# Side-chain swaps in a minibinder against Hsp15

The site on ribosome-associated heat shock protein Hsp15, from Bacteroidota, posed a problem of mixed chemistry: hydrophobic side chains lay among lysines and arginines, spread over helices and loops. A binder had to cover nonpolar surface while leaving nearby charges either paired or wet.

Target sequence: MSESKRIDKWLWSVRIFKTRSLATEACKGGKVKLNGDPVKPARELKAGDEISFKQSIITRTVKVLAFPPSRVAAKLVAGFMDDLTPAEEYQRLKDMRELGPSVFHTGKGRPTKRNRRKLDNLF

Starting minibinder, 79 residues: SDFSIPLYDFWIEELIDSAEEAEDPDEKRYYLRELRNALRRFRRHLRRLRRRGEGNSADFRYGILSLRDELREYRRLAQ

This is the structural model for those sequences.
Amino acid sequence: MSESKRIDKWLWSVRIFKTRSLATEACKGGKVKLNGDPVKPARELKAGDEISFKQSIITRTVKVLAFPPSRVAAKLVAGFMDDLTPAEEYQRLKDMRELGPSVFHTGKGRPTKRNRRKLDNLF
Amino acid sequence: SDFSIPLYDFWIEELIDSAEEAEDPDEKRYYLRELRNALRRFRRHLRRLRRRGEGNSADFRYGILSLRDELREYRRLAQ
């Protein structure tokens, strides 16, 4: 009955992680914090809980609003959480995307060397 | 610099998106080639981590699951 309130299932249900297994491993690996504390994948959530998690290269923070019965469509996700992530995290993601994936390549093709230098400066 | 698992995941996901969104066939082929190269590097990185005794970590298992998912996407896009 409380299966839908497990943090790993909730994270998957609201599309934070692509699969249930990824959500579980993220919790085990310390990528997910509940109210500032590390969490086991089975930890039961309550409305109002704050979850922070590493997703790709940024850390997001969300407040739990509701518990979907299953994985929901992307356009419905906003009804289940408040996004508390500092705008600076999203700006970092935007800056990285402007450099494009080509800044990681081996030096042939369309990407410019300027984009590689921007990536190096960011890290 | 050495890429972490999250950075490999970011790099590969951006390449998947770029390949999927490409309207020009030559551009799509370029991104698919880069995606294949990135996937090979990520797999090699994970194999190196395993040899160093990090194969039982949650981070490694996360990486393996991510790689499996990303390989499936590559195969779908390369059809």

All structures and binding effects described here were computed, and none was measured in a laboratory. In each round a script made swaps in the template, the best design up to that point.

1. Phe10→Leu scored below the template. On the binder's first helix, Phe10 had rested against target Ser56, Ile57, Leu93, Met96 and Arg97. Leucine may have been too small to span this largely nonpolar patch, but the variant could not be placed reliably on the target, so its contacts were unknown.

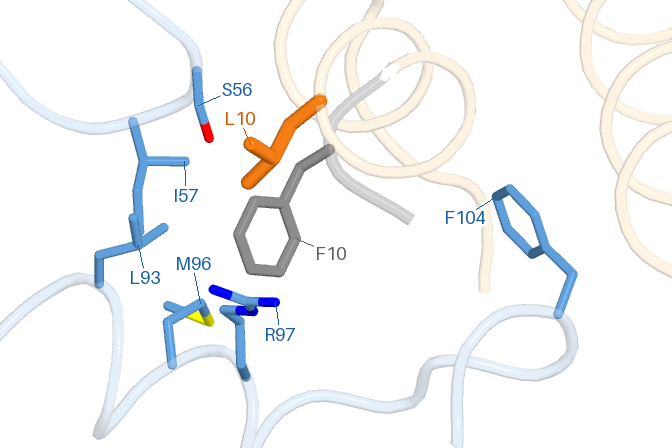
Phe10→Leu, with the old side chain in gray, the new one in orange, and target Ser56, Ile57, Leu93, Met96, Arg97 and Phe104 in blue. Throughout, dashed lines are the polar contacts of just the one model drawn; a bond that most other predictions lack is treated as absent in the text.

2. Phe3→Trp + Glu14→Val left predicted binding unchanged, and neither swap was kept. In the binder's opening loop, tryptophan met target Phe104 as phenylalanine had. Valine, on helix 1, gave up the salt bridge to target Arg97 and only grazed that residue. The bridge therefore seemed dispensable, unless the larger ring had compensated for it.

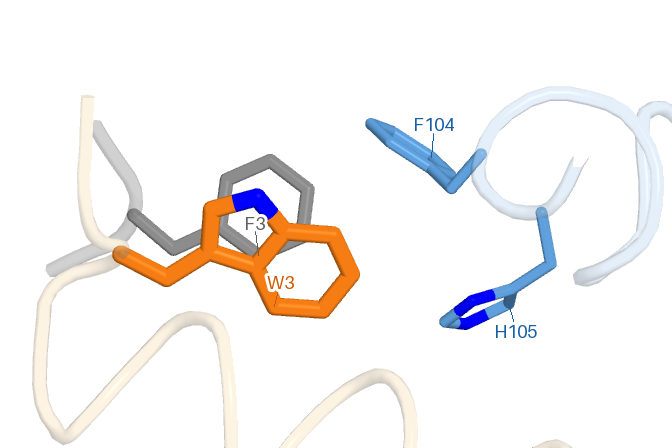
Phe3→Trp beside target Phe104 and His105.

3. With Leu7→Pro + Glu14→Gln + Glu27→Asp + Ala58→Lys, predicted affinity was lower. No dependable model of the complex emerged. Leu7 had only brushed the target, but proline, lacking a backbone NH, could have distorted helix 1. Gln14 removed the charge paired with target Arg97, and Lys58 put a positive charge where alanine had touched target Lys28. Binder Glu27 had made no lasting contact. No single swap could be blamed.

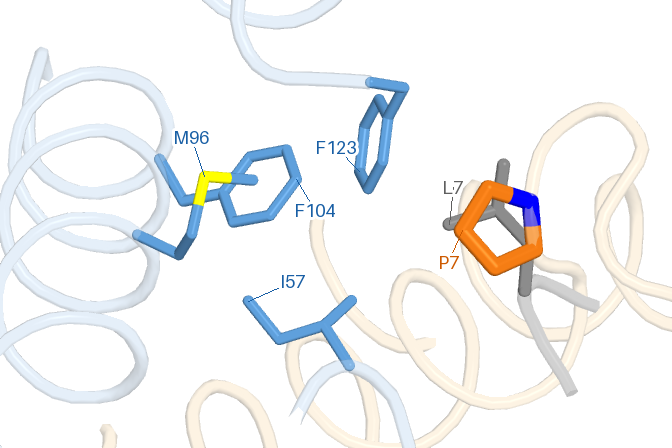
Leu7→Pro with target Ile57, Met96, Phe104 and Phe123.

4. Asp9→Glu scored far above the template and was carried forward. The aspartate, on helix 1, had no consistent partner, and glutamate only just reached target Ser56. Elsewhere, the backbone of binder Phe10 gained a hydrogen bond to that serine, and binder Ala58 settled against target Gly29. Glutamate favors helices more than aspartate does and may have helped seat this one; its own contact hardly explained so large a gain.

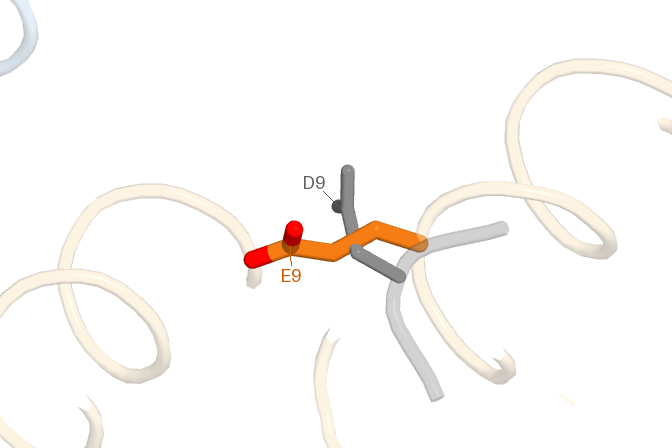
Asp9→Glu, with no target residue near enough to draw.

5. Leu7→Val + Glu14→Gln + Tyr30→Phe + Tyr62→Glu sharply reduced predicted binding. In the template, the first three positions had touched target Phe104, Arg97 and Lys108, respectively, while Tyr62 on helix 3 had lain against target Phe17, Leu22, Glu25, Ala26 and Lys31. Trading that ring for an acid near target Glu25 was a plausible cause, though the swaps came together and the variant's placement was uncertain.

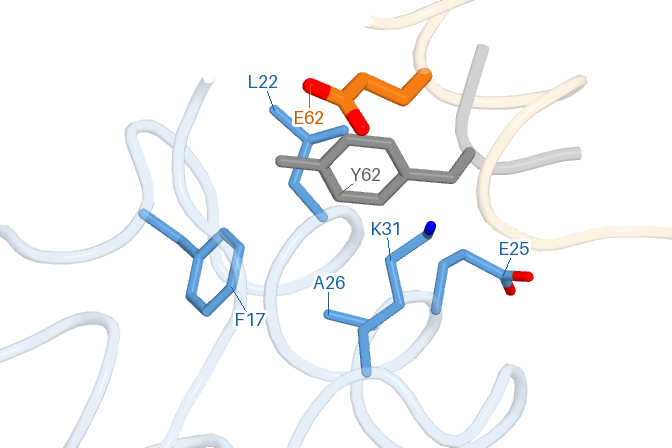
Tyr62→Glu among target Phe17, Leu22, Glu25, Ala26 and Lys31.

6. Tyr62→Val scored far below the template. Of the tyrosine's partners, valine retained only target Glu25, and a new contact between binder Ala58 and target Lys31 did not make up the difference. This lone swap suggested that hydrophobicity was insufficient here without the reach and breadth of a ring.

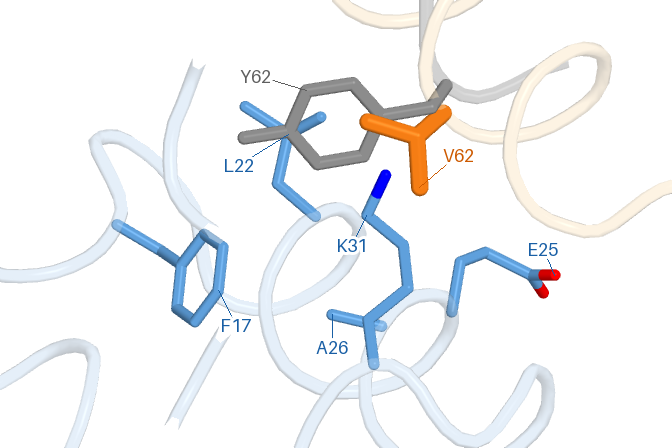
Tyr62→Val with target Phe17, Leu22, Glu25, Ala26 and Lys31.

7. Glu21→Lys + Gly63→Ala improved predicted binding, and both entered the template. Neither position, on helices 1 and 3, touched the target consistently before or after. The binder shifted, bringing its Leu7 onto target Met96 and losing the backbone hydrogen bond from its Phe10 to target Ser56. Alanine might have stiffened helix 3, but the contacts offered no clear explanation.

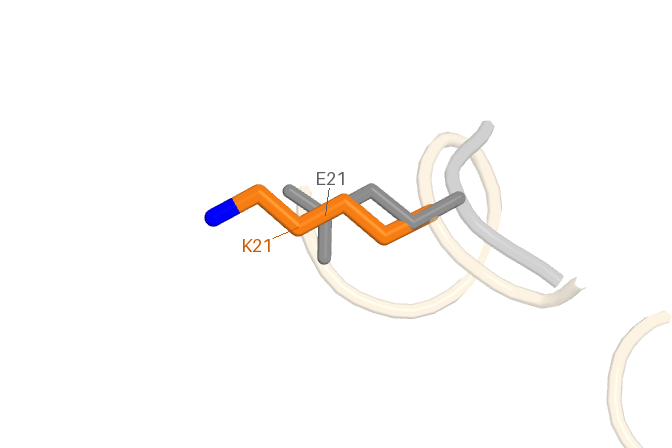
Glu21→Lys, with no target residue within drawing range.

8. For Phe3→Arg + Glu14→Asn + Arg33→Gln + Glu34→Asn, predicted affinity was lower. Position 3 let go of target Phe104, and position 14 lost its salt bridge to target Arg97. The helix 2 positions, 33 and 34, had little or no contact either way. Binder Leu7 also left target Met96, and binder Arg41 lost its hydrogen bond to the backbone of target Phe104. Any of these losses could have contributed.

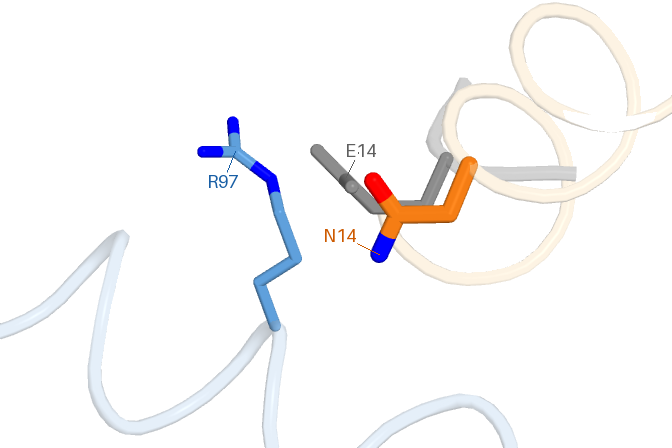
Glu14→Asn beside target Arg97.

9. Phe3→Leu scored about level with the template and was not retained. Leucine kept contact with target Phe104 and added Pro111. As the binder moved, its Phe10 regained the hydrogen bond to target Ser56, while its Pro6 and Leu7 lost packing and its Arg41 exchanged a hydrogen bond for contact with target Gly109. An aliphatic side chain apparently served as well as a ring here.

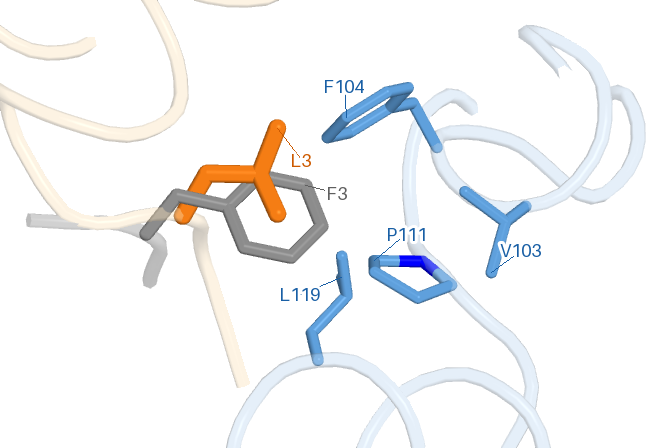
Phe3→Leu with target Val103, Phe104, Pro111 and Leu119.

10. Glu9→Ser + Arg61→Asn reduced predicted binding. Serine skimmed target Ser56 much as glutamate had, although binder Pro6 came away from it. On helix 3, the shorter, neutral asparagine could not maintain arginine's salt bridge to target Glu25. The lost charge pair and serine's weaker preference for helices were both possible causes.

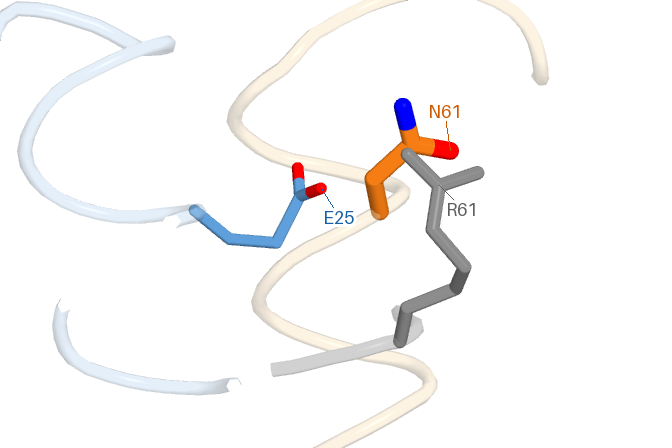
Arg61→Asn beside target Glu25.

11. Asp69→Thr gave higher predicted affinity and became part of the template. On helix 3, aspartate had made only glancing contact with target Lys18, Thr19 and Leu22. Threonine lay against Lys18, and the binder's position shifted. Its methyl group may have suited the lysine's hydrocarbon stem better than a carboxylate that had formed no salt bridge.

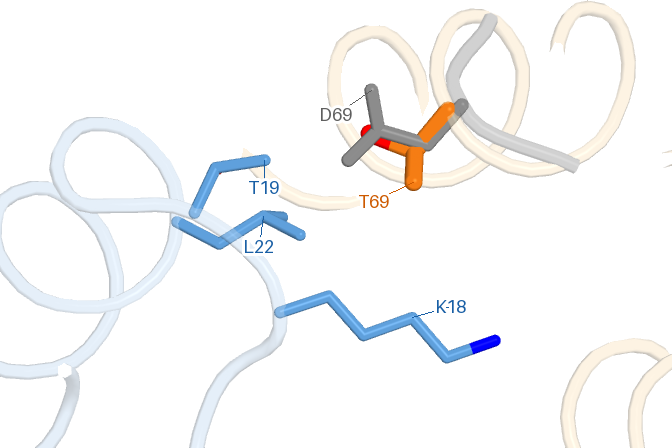
Asp69→Thr with target Lys18, Thr19 and Leu22.

12. Phe3→Leu + Glu34→Ile + Phe60→His + Arg76→Glu scored above the template, and all four were kept. On helix 2, Glu34 had scarcely reached target Phe123, whereas isoleucine nestled against target Pro101, Phe104 and His105. In the shifted complex, binder Asn37 hydrogen-bonded to the backbone of target Phe104, binder Ala38 met the same residue, and binder Leu7 reached target Ile57. Leu3 stayed on target Phe104, while positions 60 and 76 remained without partners. The new nonpolar packing at position 34 was a likely contributor, but was never tested alone.

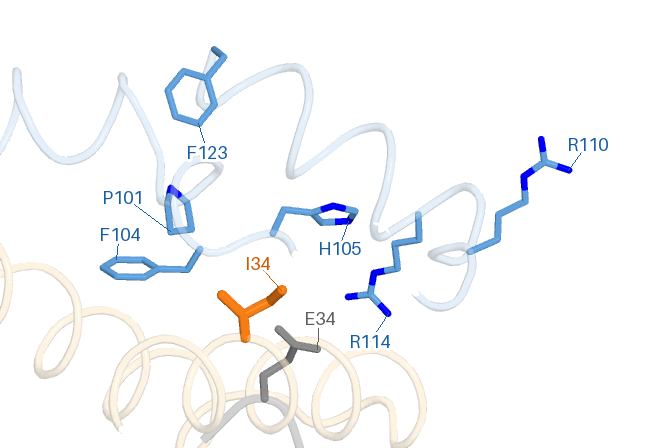
Glu34→Ile with target Pro101, Phe104, His105, Arg110, Arg114 and Phe123.

13. After Glu9→Leu, predicted binding was essentially unchanged, so glutamate stayed. Both side chains lay against target Ser56, though with leucine binder Ile34 slipped off target Pro101. A negative charge thus seemed unnecessary at position 9, consistent with a role for the helix preference that leucine and glutamate share.

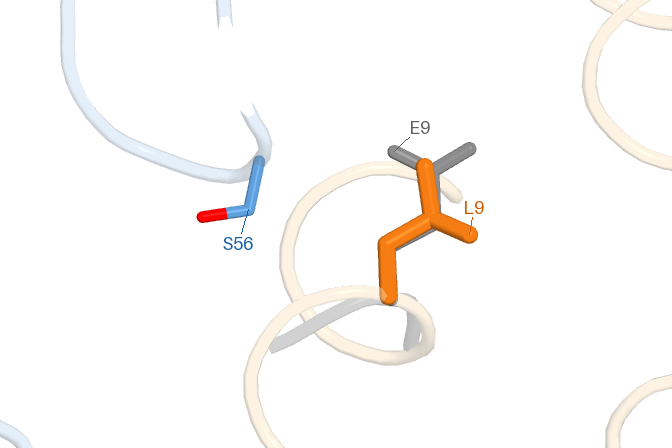
Glu9→Leu beside target Ser56.

14. Phe10→Met + Ala58→Arg lowered predicted affinity. Methionine kept the ring's partners, but binder Trp11 lost target Met96 and Arg97, and binder Glu9 lost target Ser56. On helix 3, arginine retained target Gly29 and added the like-charged Lys28. Looser seating of helix 1, charge repulsion or both might have been responsible.

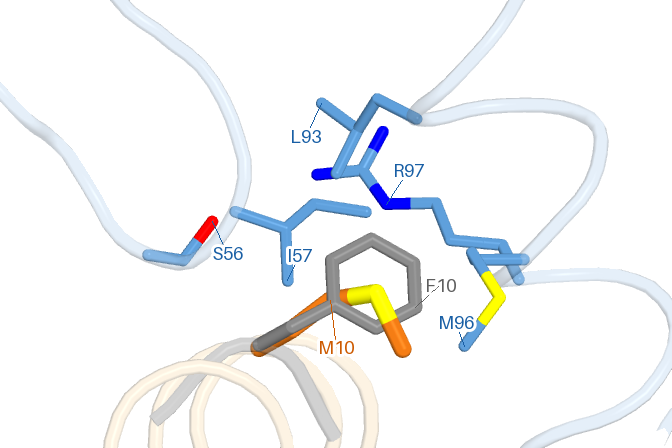
Phe10→Met among target Ser56, Ile57, Leu93, Met96 and Arg97.

15. Arg41→Ser made no clear difference to predicted binding, and the template stood. On helix 2, serine lost arginine's hydrogen bond to the backbone of target Val103 and most of its contact with Phe104. Binder Leu15 and Ile34 left target Pro101, while binder Tyr30 gained target Leu119. The lost contacts were presumably minor or offset.

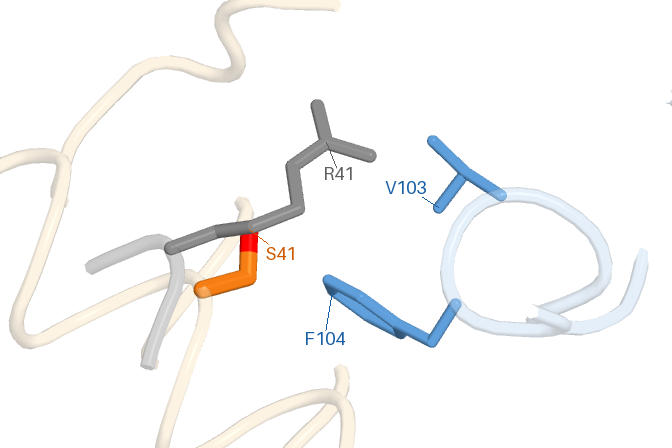
Arg41→Ser with target Val103 and Phe104.

16. Asp24→Glu + Tyr62→Thr scored below the template. Position 24, in a binder loop, had no steady partner in either form. Threonine touched target Glu25 and hydrogen-bonded to Lys31, but gave up Phe17, Leu22 and Ala26; binder Ile34 and Arg61 also lost packing. As with valine, a small side chain seemed unable to replace the ring.

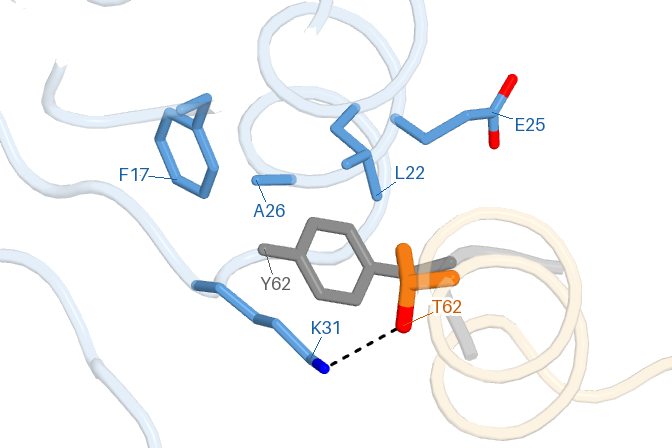
Tyr62→Thr with target Phe17, Leu22, Glu25, Ala26 and Lys31.

The best design was the template from round 12, carrying Phe3→Leu + Asp9→Glu + Glu21→Lys + Glu34→Ile + Phe60→His + Gly63→Ala + Asp69→Thr + Arg76→Glu. It scored far above the start, and its interface was predicted with confidence.

Final sequence: SDLSIPLYEFWIEELIDSAEKAEDPDEKRYYLRILRNALRRFRRHLRRLRRRGEGNSADHRYAILSLRTELREYRELAQ

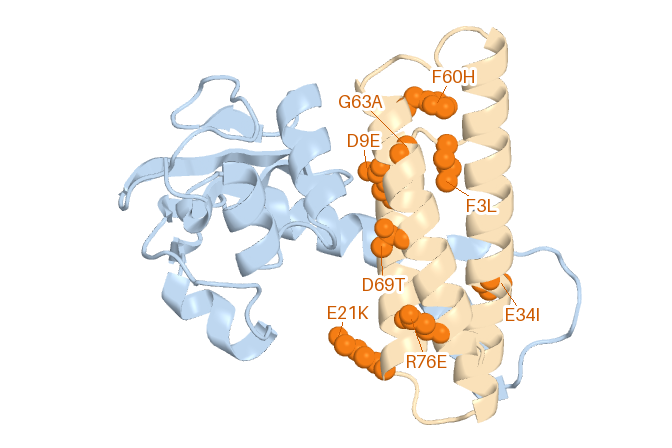
The final complex, with the target in pale blue, the binder in pale orange, and side chains that differ from the start as orange spheres.

The predictions favored aromatic anchors on the binder: most clearly Tyr62, against target Phe17, Leu22 and Ala26, and also Phe10, against target Ile57, Leu93 and Met96. In the best model, binder Leu3, Trp11 and Ile34 gathered around target Phe104, and binder Glu13, Glu73, Asp59 and Arg61 paired with target charges at Lys18, Lys31 and Glu25. Predicted binding was better with glutamate than aspartate at binder position 9, where leucine also served, and with threonine than aspartate at 69. The changes to avoid were smaller side chains at 10 and 62 and, on the weaker evidence of combined swaps, proline in helix 1, a positive charge at 3 or 58, and loss of the salt bridge at 61.